Designing a nanobody against a Dabb family protein

How can a binder grip a surface where charged and greasy side chains lie side by side? This largely helical site on a Dabb family protein from Oceanispirochaeta mixes glutamates and lysines, which are costly to bury without polar partners, with nonpolar residues that favor being covered.

Target sequence: MIKHVVMWTLKDKTKAEELKKAIDSMKGKISSLTDIECGINYNENADCDLVLISMHKTRQDLDAYQVDPIHKEVGVLIGGSVSSRHAVDFEY

Starting nanobody (VHH) sequence: QVQLVESGGGLVRTGGSLRLSCAASGSFTKILAHKWYRQAPGLQREWIATILFNGIIIYASSVEGRFTGSRENEETVYLYLNNLEPEDTAVYYCEVLLRENEKTYWGQGTQVTVSS

Here is the predicted structure of the unmutated complex.
């Protein structure tokens, strides 16, 4: 099993709810995506504003998820709204 | 260039309904999303819905269950406002996000007024 964790800072923090809802909307719609959730940071002293955690059965499924048409359209919303991105992929 | 026209606003009583429309026209290749925002006097502009071209529609928690979006075609979307409350009184704006250049365009807005 693979977890894909991405943290972002937002150019405009008021977009956090929209981006969370867009990310969560992919749940159950991509066959290579086992599960997904998005969290909005509540701690004003934290480094990042938004986190995505996705789960995939294999490394190949993570690769397929990242090129899925639904992921690509959500990715355009995210890419236009973020000023930094940090990611960690790990087996569990 | 892209022009946006919002319409369908008006005066309704509490509990009433309205249908807003947003029509894009002009020279563009592909629209990624239509977004709905509103702004009440003295408040910041609030995101309320995003209608993606791929068919995904998402709503702010403040309006989920009461407002419903739909897409007629690439250029035109609707927002159905149901069970309106005085707190929904605002100017409603449409924004269009283009796929290729991340450029956004805004309309002039349509006023929604909900009376007690």
């Amino acid at each position: 099993m693979i977890k894909h964790v991405v943290m972002w800072t937002l150019k405009d923090k008021t977009k956090a709810e929209e981006l969370k809802k867009a990310i969560d909307s992919m749940k159950g719609k991509i066959s290579s995506l086992t599960d997904i959730e998005c969290g909005i940071n509540y701690n004003e002293n934290a480094d990042c504003d938004l986190v995505l955690i996705s789960m995939h059965k294999t490394r190949q499924d993570l690769d397929a998820y990242q090129v899925d048409p639904i992921h690509k359209e959500v990715g355009v919303l995210i890419g236009g709204s973020v000023s930094s991105r940090h990611a960690v992929d790990f087996e569990y | 260039q892209v022009q946006l026209v919002e319409s369908g606003g008006g005066l309704v009583r509490t509990g009433g309904s309205l249908r807003l429309s947003c029509a894009a026209s002009g020279s563009f290749t592909k629209i990624l999303a239509h977004k709905w925002y509103r702004q009440a006097p003295g408040l910041q502009r609030e995101w309320i819905a995003t209608i993606l071209f791929n068919g995904i529609i998402i709503y702010a928690s403040s309006v989920e269950g009461r407002f419903t979006g739909s897409r007629e075609n690439e250029e035109t979307v609707y927002l159905y406002l149901n069970n309106l409350e005085p707190e929904d009184t605002a100017v409603y704006y449409c924004e269009v996000l283009l796929r290729e250049n991340e450029k956004t365009y805004w309309g002039q807005g349509t006023q929604v007024t909900v009376s007690s």

Residues are numbered sequentially along each chain, and all mutations are in the binder. Every structure and binding outcome here is a computed prediction, with no affinity measurement behind it.

1. What does Lys35Met do in CDR1? Result: It ranks far worse and is dropped. Lys35 forms a salt bridge with target Glu18, despite the like charge of target Lys15 nearby. Methionine cannot form that bridge, but the mutant has no reliable modelled pose, so the cause remains uncertain.

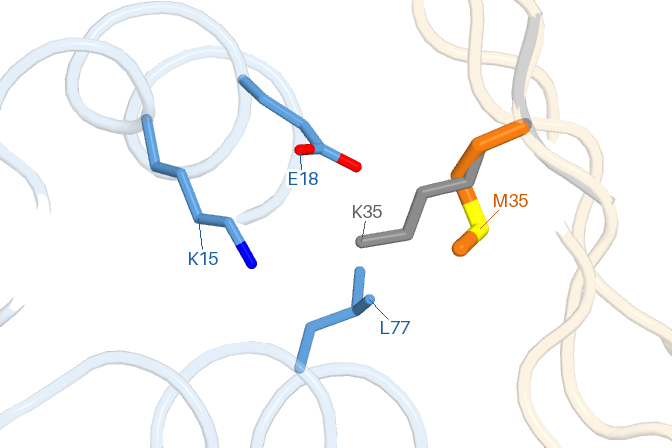
Lys35Met, overlaid on the earlier pose near target Lys15, Glu18 and Leu77, with the old side chain gray, the new one orange and target residues blue. Here and below, any dashes link polar atoms that lie close in one sampled model; the discussion ignores those that don't recur across predictions.

2. How does Leu52Phe fare in CDR2? Result: It is predicted to strengthen binding and is kept. Leucine only grazes target Leu77, whereas phenylalanine rests against it. The larger ring probably fills spare room over this nonpolar patch.

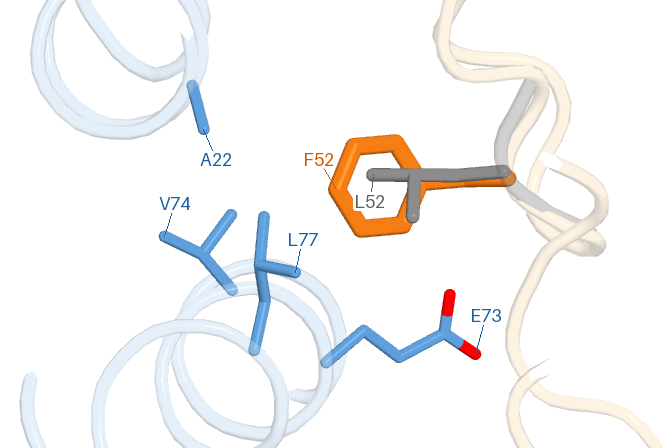
Leu52Phe with target Ala22, Glu73, Val74 and Leu77.

3. What about Ile58Phe, also in CDR2? Result: It is expected to reduce affinity, so isoleucine stays. Ile58 lies against target Glu18, Lys21 and Ala22, while the ring retains only the last two. Despite new packing elsewhere on target Ile70 and Val74, the flat side chain seems a poorer fit.

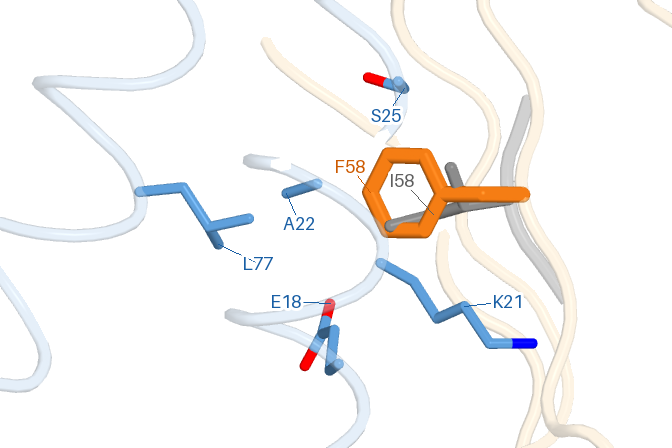
Ile58Phe with target Glu18, Lys21 and Ala22.

4. What follows from Arg99Ala + Glu102Gly in CDR3? Result: The ranking is about level, and the pair is not kept. Arg99's salt bridge to target Glu73 disappears, as does Glu102's light touch on target Gly79 and Gly80. Both replacements merely brush target Val76. The bridge looks dispensable, though a new hydrogen bond from binder Trp47 to target Glu18 may compensate.

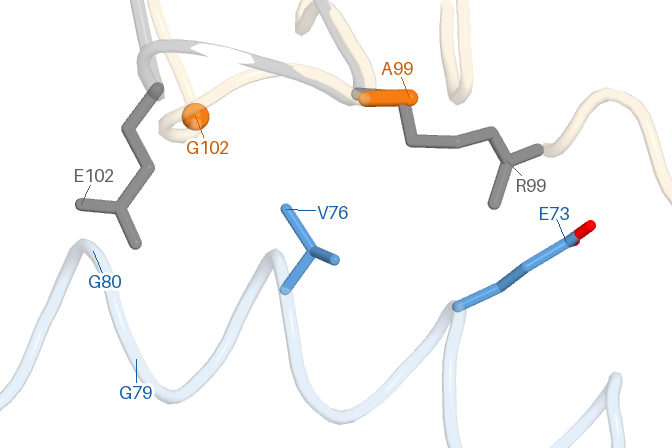
Arg99Ala + Glu102Gly with target Glu73, Val76, Gly79 and Gly80.

5. How does CDR3 respond to Leu97Asp? Result: The mutant ranks worse and is set aside. Either residue only skims target Leu77, but a carboxylate beside that greasy side chain probably sheds water without finding a partner. Binder Asn54 also loses a hydrogen bond to target Glu73.

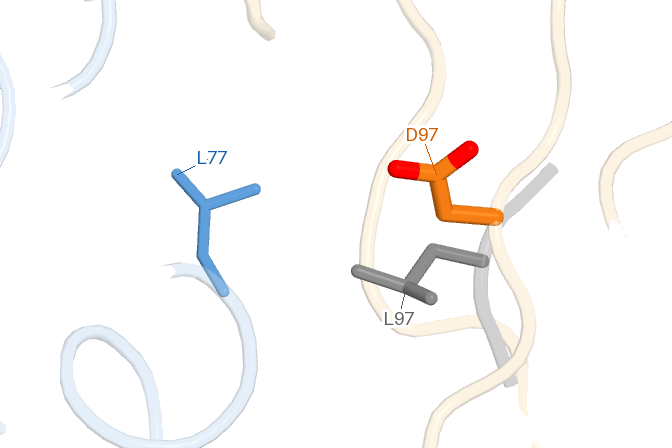
Leu97Asp with target Leu77.

6. What happens with Phe52Tyr? Result: Binding is predicted to weaken greatly, so Phe52 remains. Phenylalanine sits against target Leu77, and the tyrosine mutant cannot be placed with confidence. The added hydroxyl may lack room or a polar partner there.

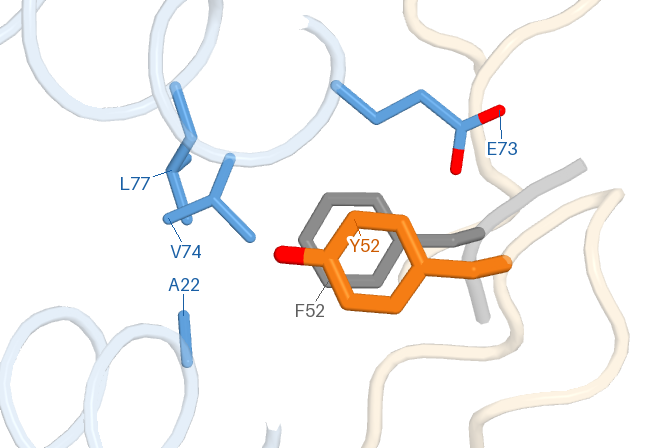
Phe52Tyr with target Ala22, Glu73, Val74 and Leu77.

7. Where does Leu32Asn in CDR1 lead? Result: It is expected to enhance affinity and joins Phe52 in the best design so far. Leucine packs against target Glu73 and Val76. Asparagine keeps the Val76 contact and hydrogen bonds to the Glu73 backbone. The neighboring interface seems to settle too: binder Phe53 gains a backbone hydrogen bond to target Glu73, while binder Phe52 and Leu97 reach target Ala22 and Val76, respectively.

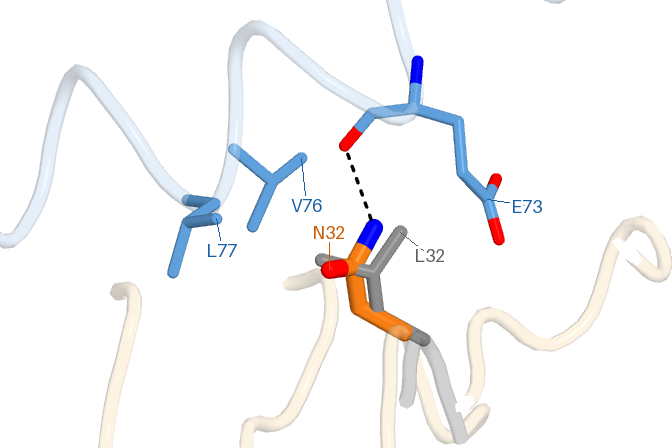
Leu32Asn with target Glu73, Val76 and Leu77.

8. What is the effect of Ile58Asn? Result: It ranks worse and is discarded. Of isoleucine's three target partners, only Lys21 remains. Hydrogen bonds also vanish from binder Thr50 to target Glu18, and from the backbones of binder Phe53 and Asn54 to target Glu73. This suggests that Ile58's nonpolar bulk helps seat all of CDR2.

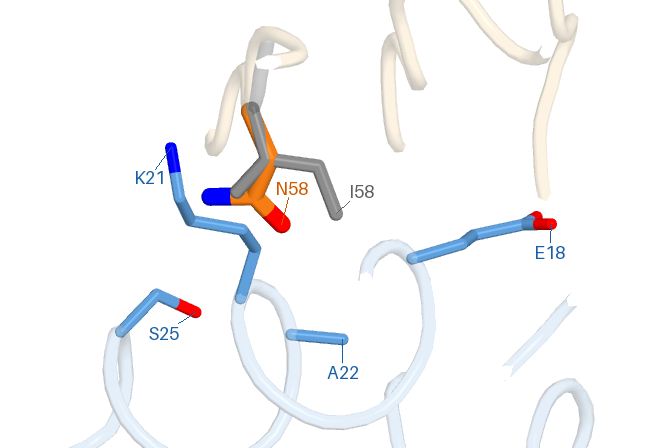
Ile58Asn with target Glu18, Lys21 and Ala22.

9. How do Asn32Ile + Leu97Phe work together? Result: The pair is predicted to weaken binding sharply, and neither is retained. Ile32 cannot make asparagine's hydrogen bond and scarcely reaches target Glu73 and Val76. Phe97 covers target Val76 and Leu77, as leucine does. Binder Phe52, Phe53 and Asn54 all lose contacts with target Glu73, but the blame cannot be assigned to either mutation alone.

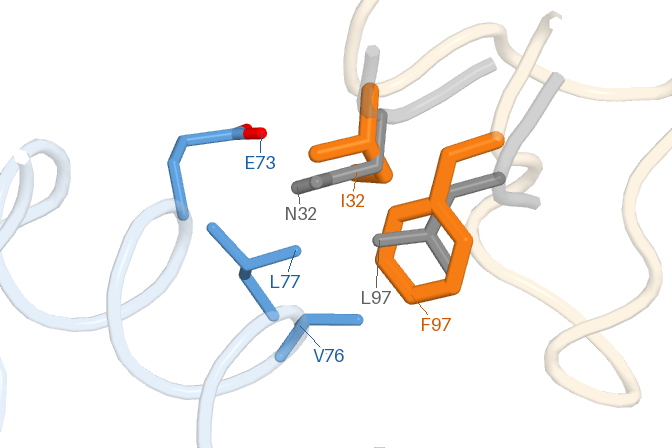
Asn32Ile + Leu97Phe with target Glu73, Val76 and Leu77.

10. Does Glu102Gln matter in CDR3? Result: Predicted affinity is essentially unchanged, and Glu102 stays. The contact shifts from target Gly80 to Gly79. Glycines offer no side chain to pair with, which may be why the charge counts for little.

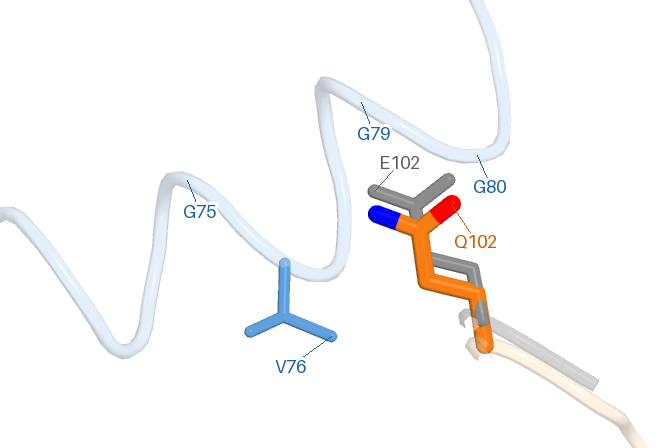
Glu102Gln with target Val76, Gly79 and Gly80.

11. What comes of Lys35Ala? Result: It ranks about the same, so lysine is retained. Alanine gives up the salt bridge to target Glu18, but also ends the likely repulsion from target Lys15, and binder Tyr37 now hydrogen bonds to Glu18. These effects may cancel. Losing the bridge therefore cannot by itself explain the methionine result.

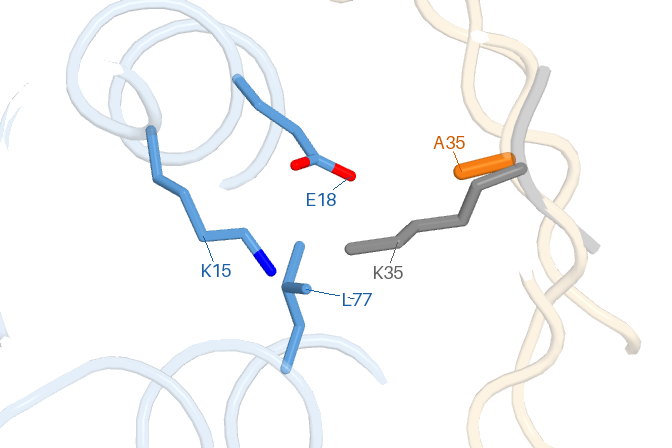
Lys35Ala with target Lys15, Glu18 and Leu77.

12. And Glu102Asp? Result: The ranking hardly moves, and the mutation is not adopted. The shorter acid trades packing on target Gly80 for glancing contacts with target Val76, Gly79 and Gly80. This position appears to be a tolerant edge of the interface.

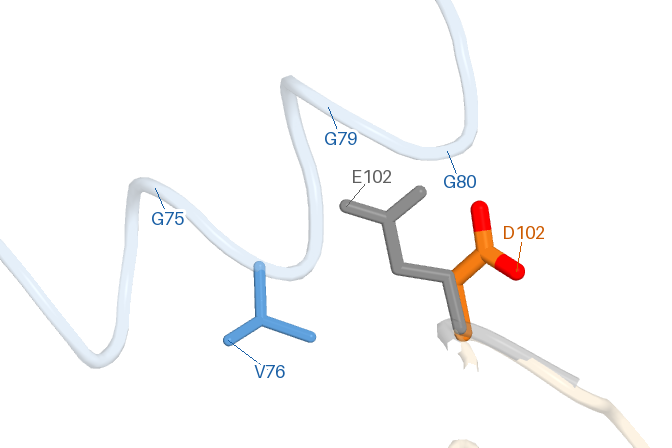
Glu102Asp with target Val76, Gly79 and Gly80.

13. How does Lys35Glu compare? Result: A large drop in affinity is expected, and the mutant is rejected. No dependable pose emerges. An acid replacing the salt-bridging lysine would plausibly repel target Glu18, whatever attraction target Lys15 might offer.

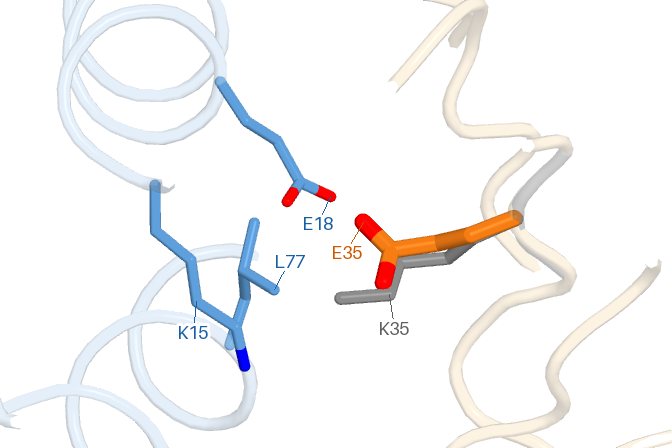
Lys35Glu, overlaid on the earlier pose near target Lys15, Glu18 and Leu77.

14. What does Ile58Gln bring? Result: It ranks far worse, leaving Ile58 in place. Glutamine lies against target Lys21 and Ser25, abandoning Glu18 and Ala22, and the same CDR2 hydrogen bonds disappear as with asparagine. Taken with the phenylalanine mutant, this suggests that both shape and nonpolar character matter here.

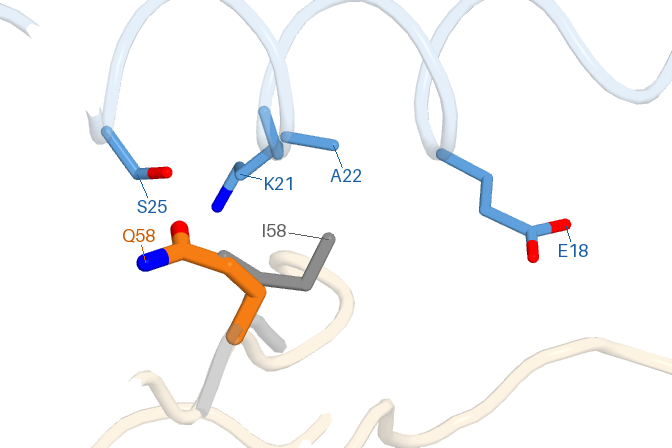
Ile58Gln with target Glu18, Lys21, Ala22 and Ser25.

15. What do Asn54Ser + Ile57Val do in CDR2? Result: Together they are predicted to strengthen binding, and both enter the best design so far. Ser54 keeps the backbone hydrogen bond to target Glu73 and adds one from its hydroxyl, although binder Phe53 loses its own. Binder Ile56 and Arg99 gain packing on target Ile70 and Lys72, respectively. Neither residue at position 57 touches the target steadily, but an indirect effect is possible, so the credit belongs to the pair.

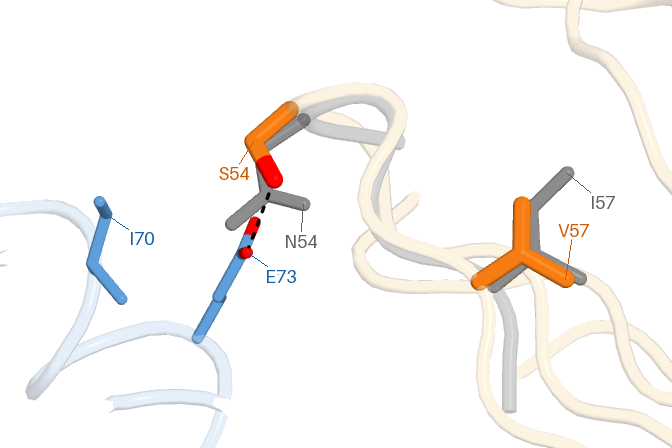
Asn54Ser + Ile57Val with target Ile70 and Glu73.

16. What changes with Lys35His? Result: It ranks level with the best design so far and is not kept. Histidine replaces the salt bridge to target Glu18 with a hydrogen bond and leans on target Leu77, apparently an even trade.

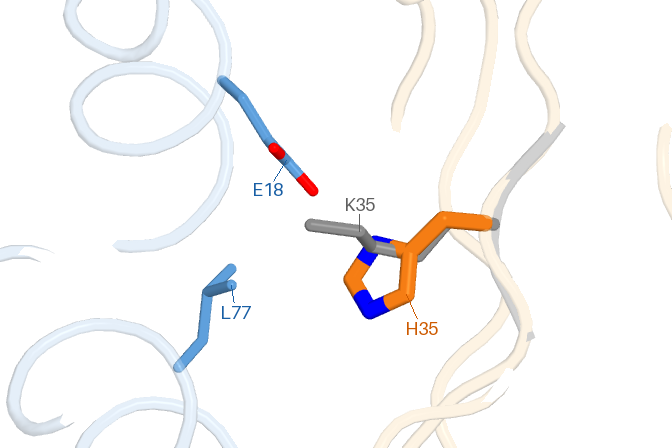
Lys35His with target Glu18 and Leu77.

17. How does Tyr59Phe play out in CDR2? Result: Little change in affinity is expected, and tyrosine stays. Both residues hydrogen bond to target Lys21 through their backbone, so removing the hydroxyl leaves that contact intact.

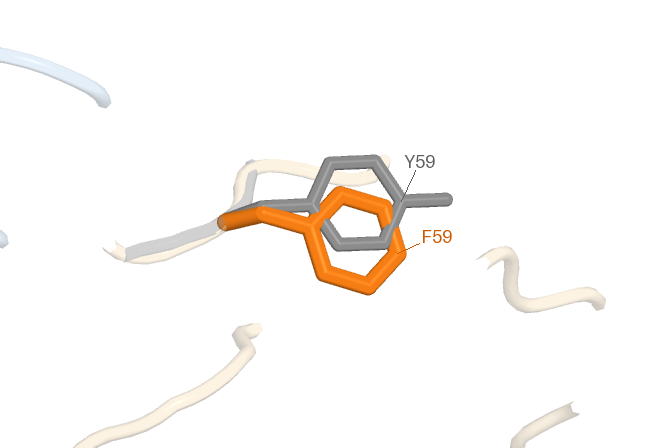
Tyr59Phe, with no target residue close enough to be drawn.

18. What about Ser54Gly? Result: It ranks much the same, and serine is retained. The backbone hydrogen bond to target Glu73 survives, while the hydroxyl's bond goes and binder Arg99 forms a salt bridge with Glu73. That exchange may mask a loss, but the hydroxyl does not appear essential.

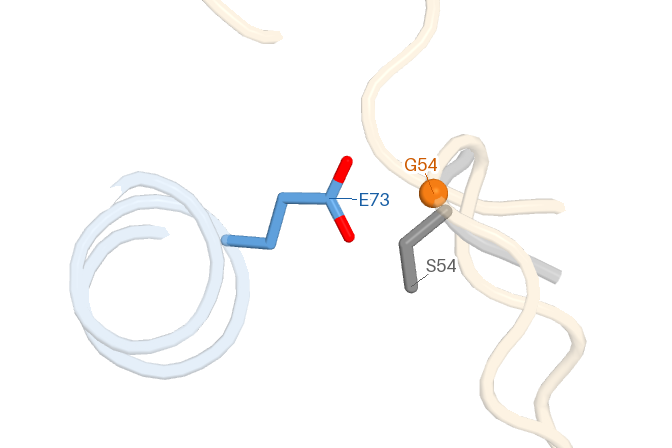
Ser54Gly with target Glu73.

19. How does Asn32Tyr fare? Result: Predicted binding holds about steady, so Asn32 stays. Tyrosine gives up the hydrogen bond to the target's Glu73 backbone and spreads across target Lys72, Glu73 and Val76, while binder Arg99 loses its Lys72 contact. Broader packing may make up for the missing bond.

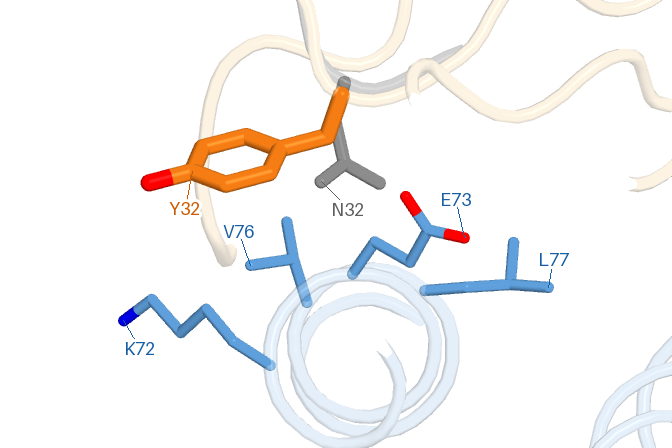
Asn32Tyr with target Lys72, Glu73, Val76 and Leu77.

The best design overall carries Leu32Asn + Leu52Phe + Asn54Ser + Ile57Val. It ranks far better than the starting nanobody, and its interface is predicted with confidence.

Final sequence: QVQLVESGGGLVRTGGSLRLSCAASGSFTKINAHKWYRQAPGLQREWIATIFFSGIVIYASSVEGRFTGSRENEETVYLYLNNLEPEDTAVYYCEVLLRENEKTYWGQGTQVTVSS

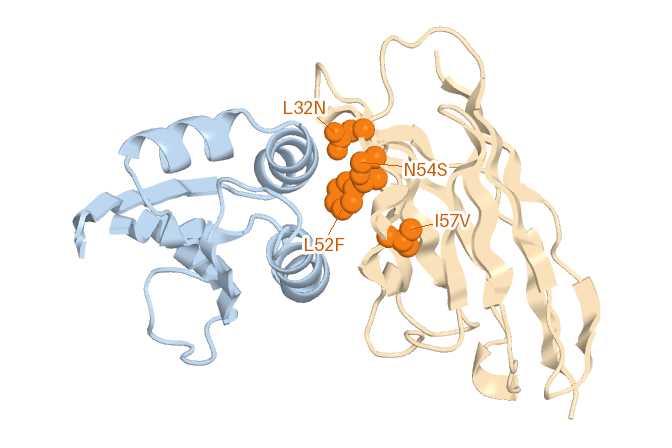
The whole final complex, with the target pale blue, the binder pale orange and side chains that differ from the start as orange spheres.

So what does this target want? The predictions favor a well-fitted nonpolar center: binder Phe52 against target Ala22, Val74 and Leu77, Ile58 across target Glu18, Lys21 and Ala22, and Leu97 over target Val76 and Leu77. They disfavor tyrosine at 52, a ring or an amide at 58, aspartate at 97, and Ile32 paired with Phe97.

Around that center, they favor partners for the target's glutamates. Target Glu73 is met by asparagine at binder position 32, where tyrosine does about as well, and by the backbone at 54, where serine or glycine serves. Target Glu18 pairs with binder Lys35, Trp47 and Thr50. Histidine or alanine can stand in at 35, but glutamate and methionine are best avoided. Binder Ser61 and Glu64 add polar contacts at the target's Glu17 and Lys21 patch, though neither is tested by mutation. The side chains at binder positions 59, 99 and 102 appear to tolerate the changes tried.